Mutating a nanobody against SixA

The target is the bacterial phosphohistidine phosphatase SixA: MRELYLLRHAKSSWDDPALADHDRPLSGRGERAAPLMGRYMAEQGLFPDHVLVSPARRTRRTWKLLASELGQGYSEAEFHDDIYNASADRLLTLLRQVPDDVARVLLVGHNPGLEDLASSLADEDSDADAAARMREKYPTAALACFEVQEQWSALDHGTACLTRFVVPRALEMDAE

The starting nanobody, numbered sequentially along its chain as the target is: EVQLVESGGGLVQAGGSLRLSCVASGITIKYRAIAWYRQPPGNERDWVATIVGSYTDYADSVKGRFTVSRDNAKNTLYLQMNSLEPEDTATYYCWDEFREIWGQGTLVTVSS

Co-folded model of the target and the binder:
């Protein structure tokens, strides 16, 4: 069985309007949310062995902070231009190229393409509450976890089972 | 084991050009965020440039004079330095952002 984790980058800052979109840093809230999501993943045993990250500053920083909480249980990230502000179709094309012997993929990207992809992948057996919450809002630093029954090359609309949808606010309340 | 090995440093006259290389092993440079830093004599290391995917960014002091690039087939990062000034004198390092691994450095000396 294969697993797919779709993570939206943590909240970015708009404080410096001179910066290009690609170069925007995380906000203070984003700097807190990323490691919180990493601790969640470690506690739940969600250790990716293939990590694909957008080259944008906000996605790279999100991954670095999250990964610091995973210890040694993850693969090194690959940064792919194809993820930056990508459509759902572009993301799907990239995921289909993952070698079939890879068990657990994390993709760190951007909306709307990420949320569109997540909504498209979810099958009829998906957790109903998770799917409803995901389709209502896919906030920054949110994590969607899927079980993928087929090969990566066969990934398509309705071929993955959404098992979890986790947002940082929910974890902040639990940590208090 | 990840290694970054810089080369191409040397003595150059002000106004001249030099190209530095950083050969990577243990990682595929195509997929990494790699930066150039420099450490002037007696000073802290200063950020120079970063490359990730097709995106590059530069410190203000080197914009328009320095260009970072890479050759994926050789797993090598380059820093092309033009219009060199004595203030560019430093040991130049490449740095892997994620692993936080430094190369050994290569010395560039720019004379008047």
């Amino acid at each position: 069985m294969r697993e797919l984790y779709l993570l939206r980058h943590a909240k970015s800052s708009w404080d410096d309007p001179a910066l290009a979109d690609h170069d925007r840093p995380l906000s203070g809230r984003g700097e807190r949310a990323a490691p919180l999501m990493g601790r969640y993943m470690a506690e739940q045993g969600l250790f990716p062995d293939h990590v694909l990250v957008s080259p944008a500053r906000r996605t790279r920083r999100t991954w670095k902070l999250l990964a610091s909480e995973l210890g040694q249980g993850y693969s090194e990230a690959e940064f792919h231009d194809d993820i930056y502000n990508a459509s759902a179709d572009r993301l799907l094309t990239l995921l289909r190229q993952v070698p079939d012997d890879v068990a657990r993929v994390l993709l760190v990207g951007h909306n709307p393409g990420l949320e569109d992809l997540a909504s498209s992948l979810a099958d009829e057996d998906s957790d109903a509450d998770a799917a409803a919450r995901m389709r209502e809002k896919y906030p920054t630093a949110a994590l969607a976890c899927f079980e993928v029954q087929e090969q990566w090359s066969a990934l398509d609309h309705g071929t993955a089972c959404l098992t979890r949808f986790v947002v940082p606010r929910a974890l902040e309340m639990d940590a208090e | 084991e990840v290694q970054l090995v810089e080369s191409g440093g040397g003595l150059v006259q002000a106004g001249g050009s030099l190209r530095l290389s950083c050969v990577a092993s243990g990682i595929t440079i195509k997929y990494r965020a790699i930066a150039w830093y420099r450490q002037p004599p007696g000073n802290e290391r200063d950020w120079v440039a970063t490359i990730v995917g097709s995106y590059t960014d530069y410190a203000d002091s080197v914009k328009g004079r320095f260009t970072v690039s890479r050759d994926n087939a050789k797993n090598t990062l380059y820093l092309q330095m033009n219009s060199l000034e004595p203030e560019d004198t430093a040991t130049y390092y490449c740095w892997d952002e994620f692993r936080e691994i430094w190369g050994q450095g290569t010395l560039v000396t720019v004379s008047s």

Every structure and every change in binding described here comes from prediction, not measurement.

1. What does S54E do in the binder's CDR2? Predicted binding is reduced, so the starting design remains the baseline. S54 hydrogen-bonds to target D81 through both backbone and side chain. Glutamate keeps the backbone bond and lies against D81, but trades the side-chain bond for neighboring negative charges. That repulsion probably outweighs a new contact between binder A33 and target R60.

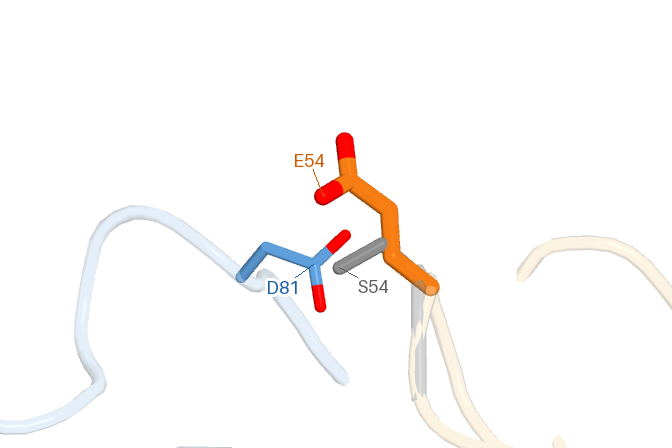
S54E beside target D81, with the old side chain in gray, the new one in orange and target residues in blue. Dashes in these pictures mark polar contacts in a single prediction; only those that persist from model to model count as bonds in the text.

2. How does F98M fare in CDR3? The calculation favors it, and it becomes the baseline. Phenylalanine rests against target W63, K64, A67 and Y74, whereas methionine lies against E76, A77 and F79. A flexible hydrophobic chain may settle into this surface more comfortably than a rigid ring.

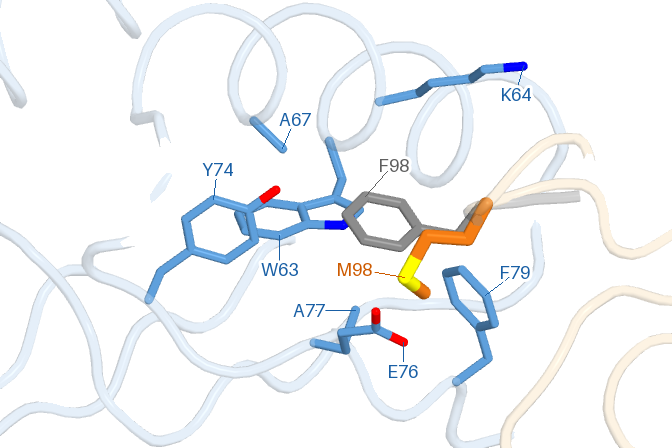
F98M with target W63, K64, A67, Y74, E76, A77 and F79.

3. What happens with R32F in CDR1? This mutant is far less likely to bind, by the model, and is dropped. Arginine forms a salt bridge with target E76, while phenylalanine only grazes A77 and F79. Binder R99 gains a contact with target S75, but the ring itself seems to offer little in place of a polar partner.

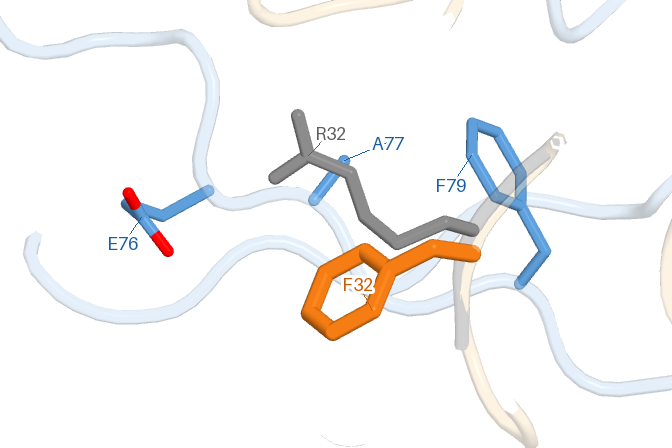
R32F with target E76, A77 and F79.

4. And Y31R, one position earlier? Predicted binding is weaker, so tyrosine stays. Both residues lie against target E78 and H80 and share a backbone-to-backbone hydrogen bond with F79. Arginine even adds a hydrogen bond to H80, so the contacts alone do not explain the loss. A flat ring may simply cover this strand better.

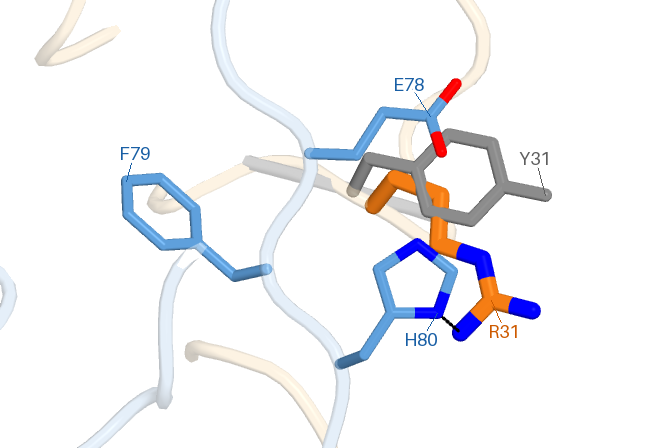
Y31R with target E78, F79 and H80.

5. What follows from G53D in CDR2? It is predicted to be very harmful, and the baseline stands. Glycine hardly reaches target D81. Aspartate presses against it and hydrogen-bonds to its backbone, but again puts like charges together. Binder Y55 also loses its hold on target P55 and Y84 while gaining a hydrogen bond to D23. Repulsion and a disturbed loop could both contribute.

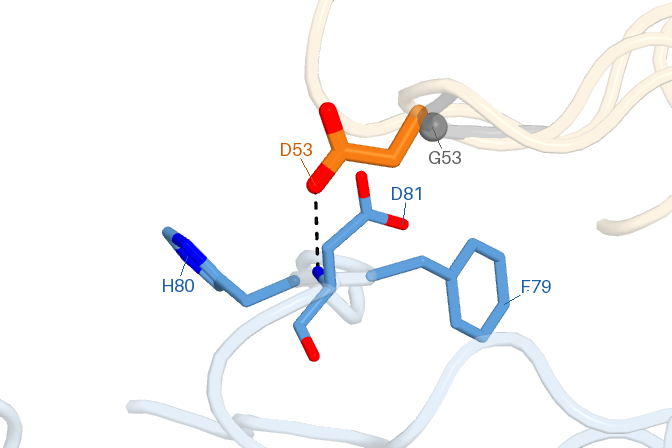
G53D with target F79, H80 and D81.

6. Back in CDR1, what about R32Q? Predicted binding is improved, and the mutation joins F98M in the baseline. The salt bridge to target E76 gives way to a hydrogen bond with the backbone of A77. Since both glutamine and phenylalanine give up that bridge, its loss alone cannot explain the third mutant. The position seems to want a polar partner for the target, charged or not.

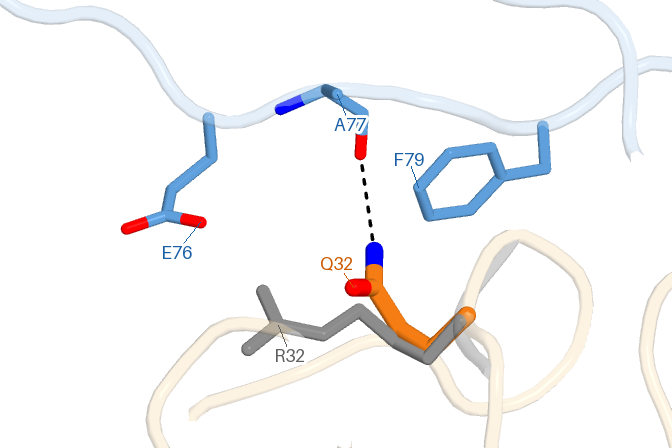
R32Q with target E76, A77 and F79.

7. Does Y55F in CDR2 make a difference? Predicted binding is essentially unchanged, and the baseline is kept. In that baseline, the binder's tyrosine rests on target H22 and hydrogen-bonds to D23. Phenylalanine lacks the hydroxyl for that bond but nestles against H22, P55 and Y84. The two arrangements appear to be worth about the same.

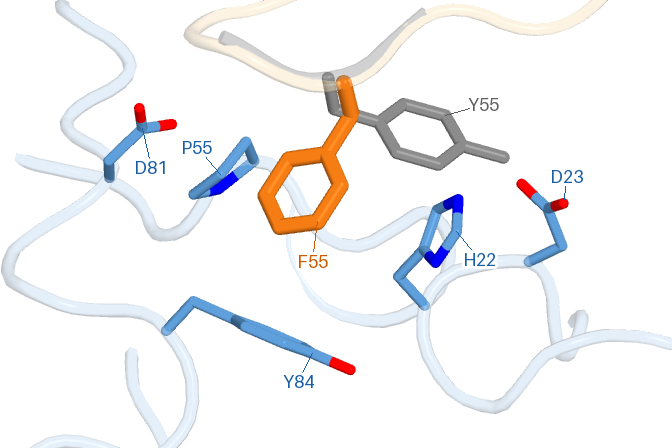
Y55F with target H22, D23, P55, D81 and Y84.

8. How does the model treat V52K, also in CDR2? It strongly disfavors the mutant, which is set aside. Valine sits against target P55, R60 and F79. With lysine, the model finds no reliable placement for the binder, so there are no new contacts to read. A long, positive chain plausibly clashes with a largely nonpolar patch bordered by arginine.

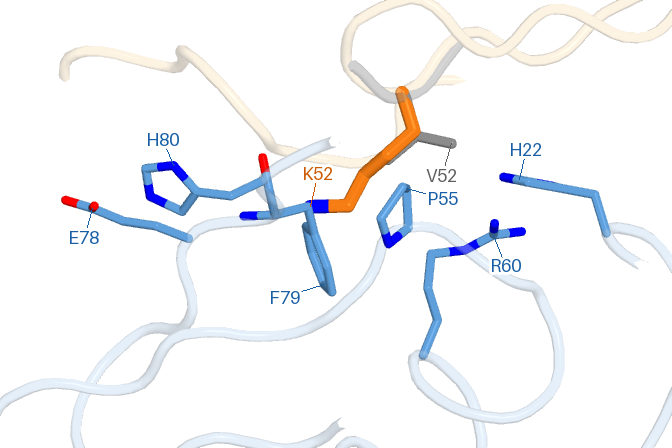
V52K laid onto the earlier design's pose, with target H22, P55, R60, E78, F79 and H80.

9. What comes of E100W in CDR3? Predicted binding is much weaker, and glutamate is retained. E100 lies along target K64 and forms a salt bridge with it, while tryptophan scarcely meets that lysine. Bulk is apparently no substitute for the complementary charge.

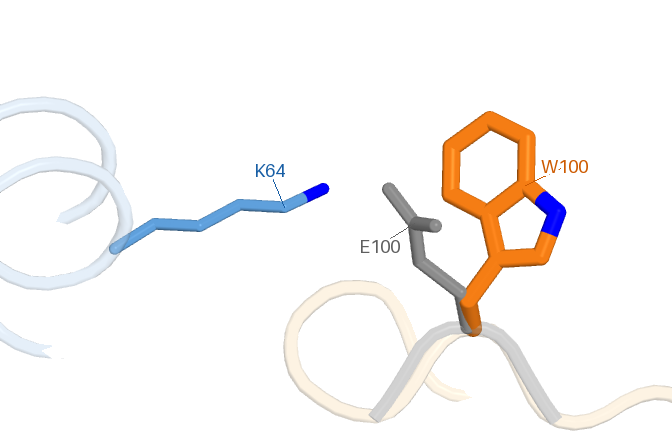
E100W beside target K64.

10. Where does Y31N leave CDR1? The mutation is predicted to be very harmful, so Y31 stays again. Asparagine preserves the backbone bond to target F79 and the contact with E78, but no longer reaches H80. Arginine, which does reach it, costs less, suggesting that covering both E78 and H80 matters.

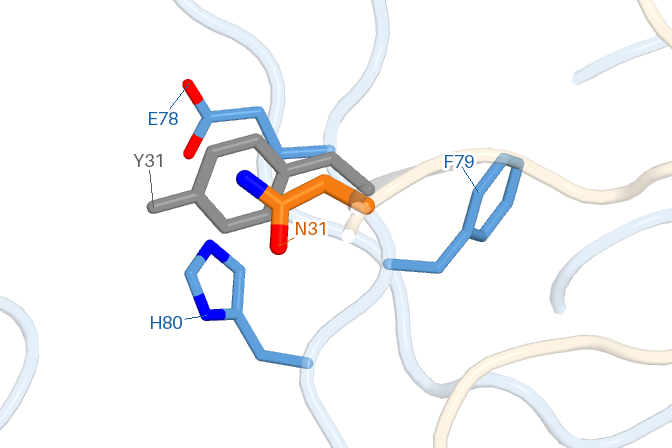
Y31N with target E78, F79 and H80.

11. What about Y55F+D57T, together in CDR2? The pair is more likely to bind, by the model, and both mutations enter the baseline. F55 again exchanges the hydrogen bond to target D23 for a seat against H22, P55 and Y84. Binder D57 holds a negative charge near D23, whereas neutral threonine rests against it. Because Y55F alone changes little, relief of that repulsion is the likely gain, though D57T is never tested by itself.

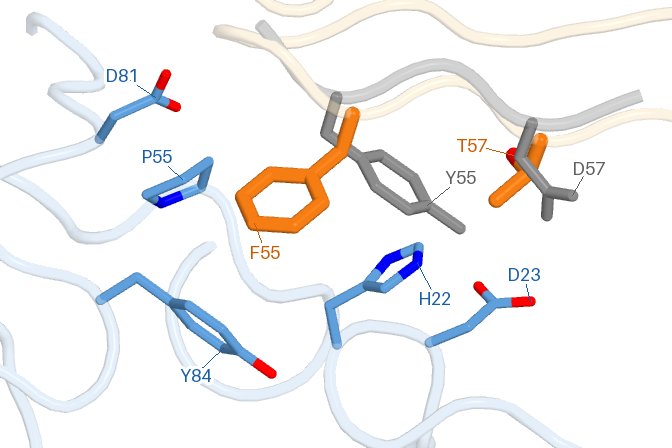
Y55F+D57T with target H22, D23, P55, D81 and Y84.

12. What is the effect of R99Y in CDR3? Predicted binding is sharply reduced, and the baseline holds. Here arginine hydrogen-bonds to the backbone of target S75, while tyrosine bonds to E76 instead. Binder M98 moves from target R60 and K64 toward E76 and A77, and binder Q32 loses its bond to A77. The cost may come from this wider rearrangement.

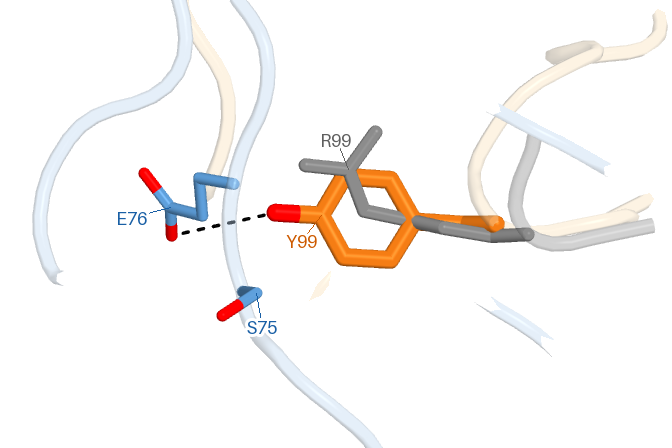
R99Y with target S75 and E76.

13. Returning to CDR2, how does V52Y do? The calculation disfavors it, so valine remains. Tyrosine keeps target P55 and R60 and reaches H22, forming a hydrogen bond there, but gives up F79. Binder A33 also takes over from M98 against R60. Taken with the lysine mutant, this suggests a site suited to a compact nonpolar residue.

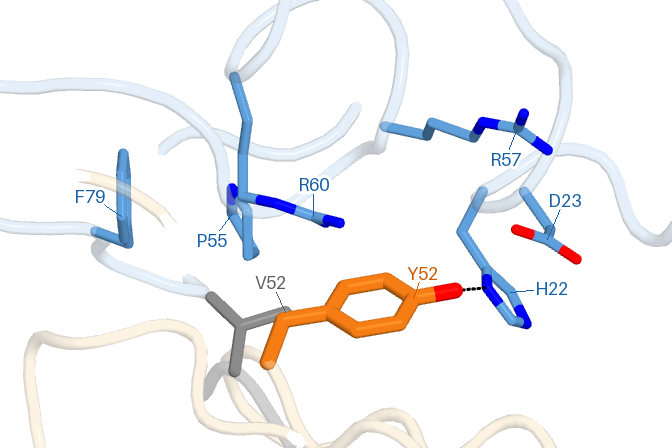
V52Y with target H22, D23, P55, R57, R60 and F79.

14. What does F55G bring to the same loop? Predicted binding is far weaker, and phenylalanine is kept. Its ring lies against target H22, P55 and Y84, whereas glycine makes no lasting contact, and binder T57 loses touch with target D23 too. The ring, common to tyrosine and phenylalanine, looks like the important feature.

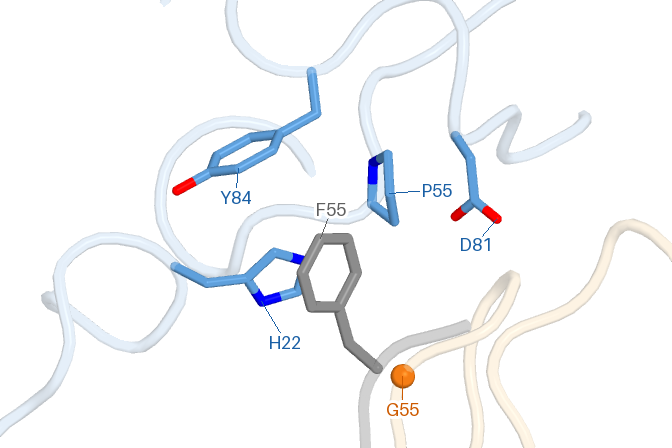
F55G with target H22, P55, D81 and Y84.

15. And S54R, next door? It is predicted to be roughly harmless but no help, so serine stays. Arginine keeps the backbone bond to target D81, lies against that residue and replaces serine's side-chain hydrogen bond with a salt bridge. Meanwhile binder M98 loses contact with target R60. Set beside S54E, this suggests that the position tolerates a long chain but dislikes negative charge.

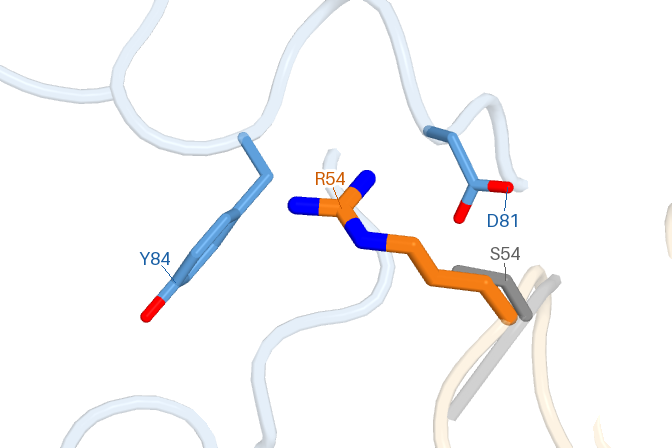
S54R with target D81 and Y84.

The best design overall carries R32Q+Y55F+D57T+F98M. It has a confidently modelled interface and far stronger predicted binding than the start.

Its sequence is: EVQLVESGGGLVQAGGSLRLSCVASGITIKYQAIAWYRQPPGNERDWVATIVGSFTTYADSVKGRFTVSRDNAKNTLYLQMNSLEPEDTATYYCWDEMREIWGQGTLVTVSS

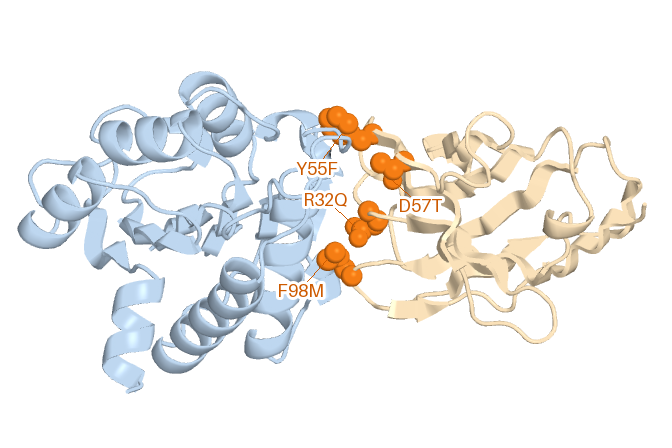
The whole final complex, with the target in pale blue, the binder in pale orange and the side chains that differ from the start as orange spheres.

So what does SixA want from a binder? Along the target strand from A77 to H80, the predictions favor an aromatic binder Y31 covering E78 and H80, with its backbone paired to F79, and a polar Q32 bonding to the backbone of A77. In CDR2 they favor compact V52 against target P55, R60 and F79, glycine at 53, a hydrogen-bond donor at 54 for D81, an aromatic ring at 55 against H22, P55 and Y84, and neutral T57 beside D23.

In CDR3 they favor flexible, hydrophobic M98 against target R60, K64 and F79, arginine at 99 reaching the backbone of S75, and negative E100 paired with K64. Binder E97 forms a salt bridge with target R60, though no mutant tests its importance. The calculations argue against acidic side chains near target D81 and probably D23, long or bulky residues at binder position 52, loss of the ring at 31 or 55, and aromatic replacements at 32, 99 or 100.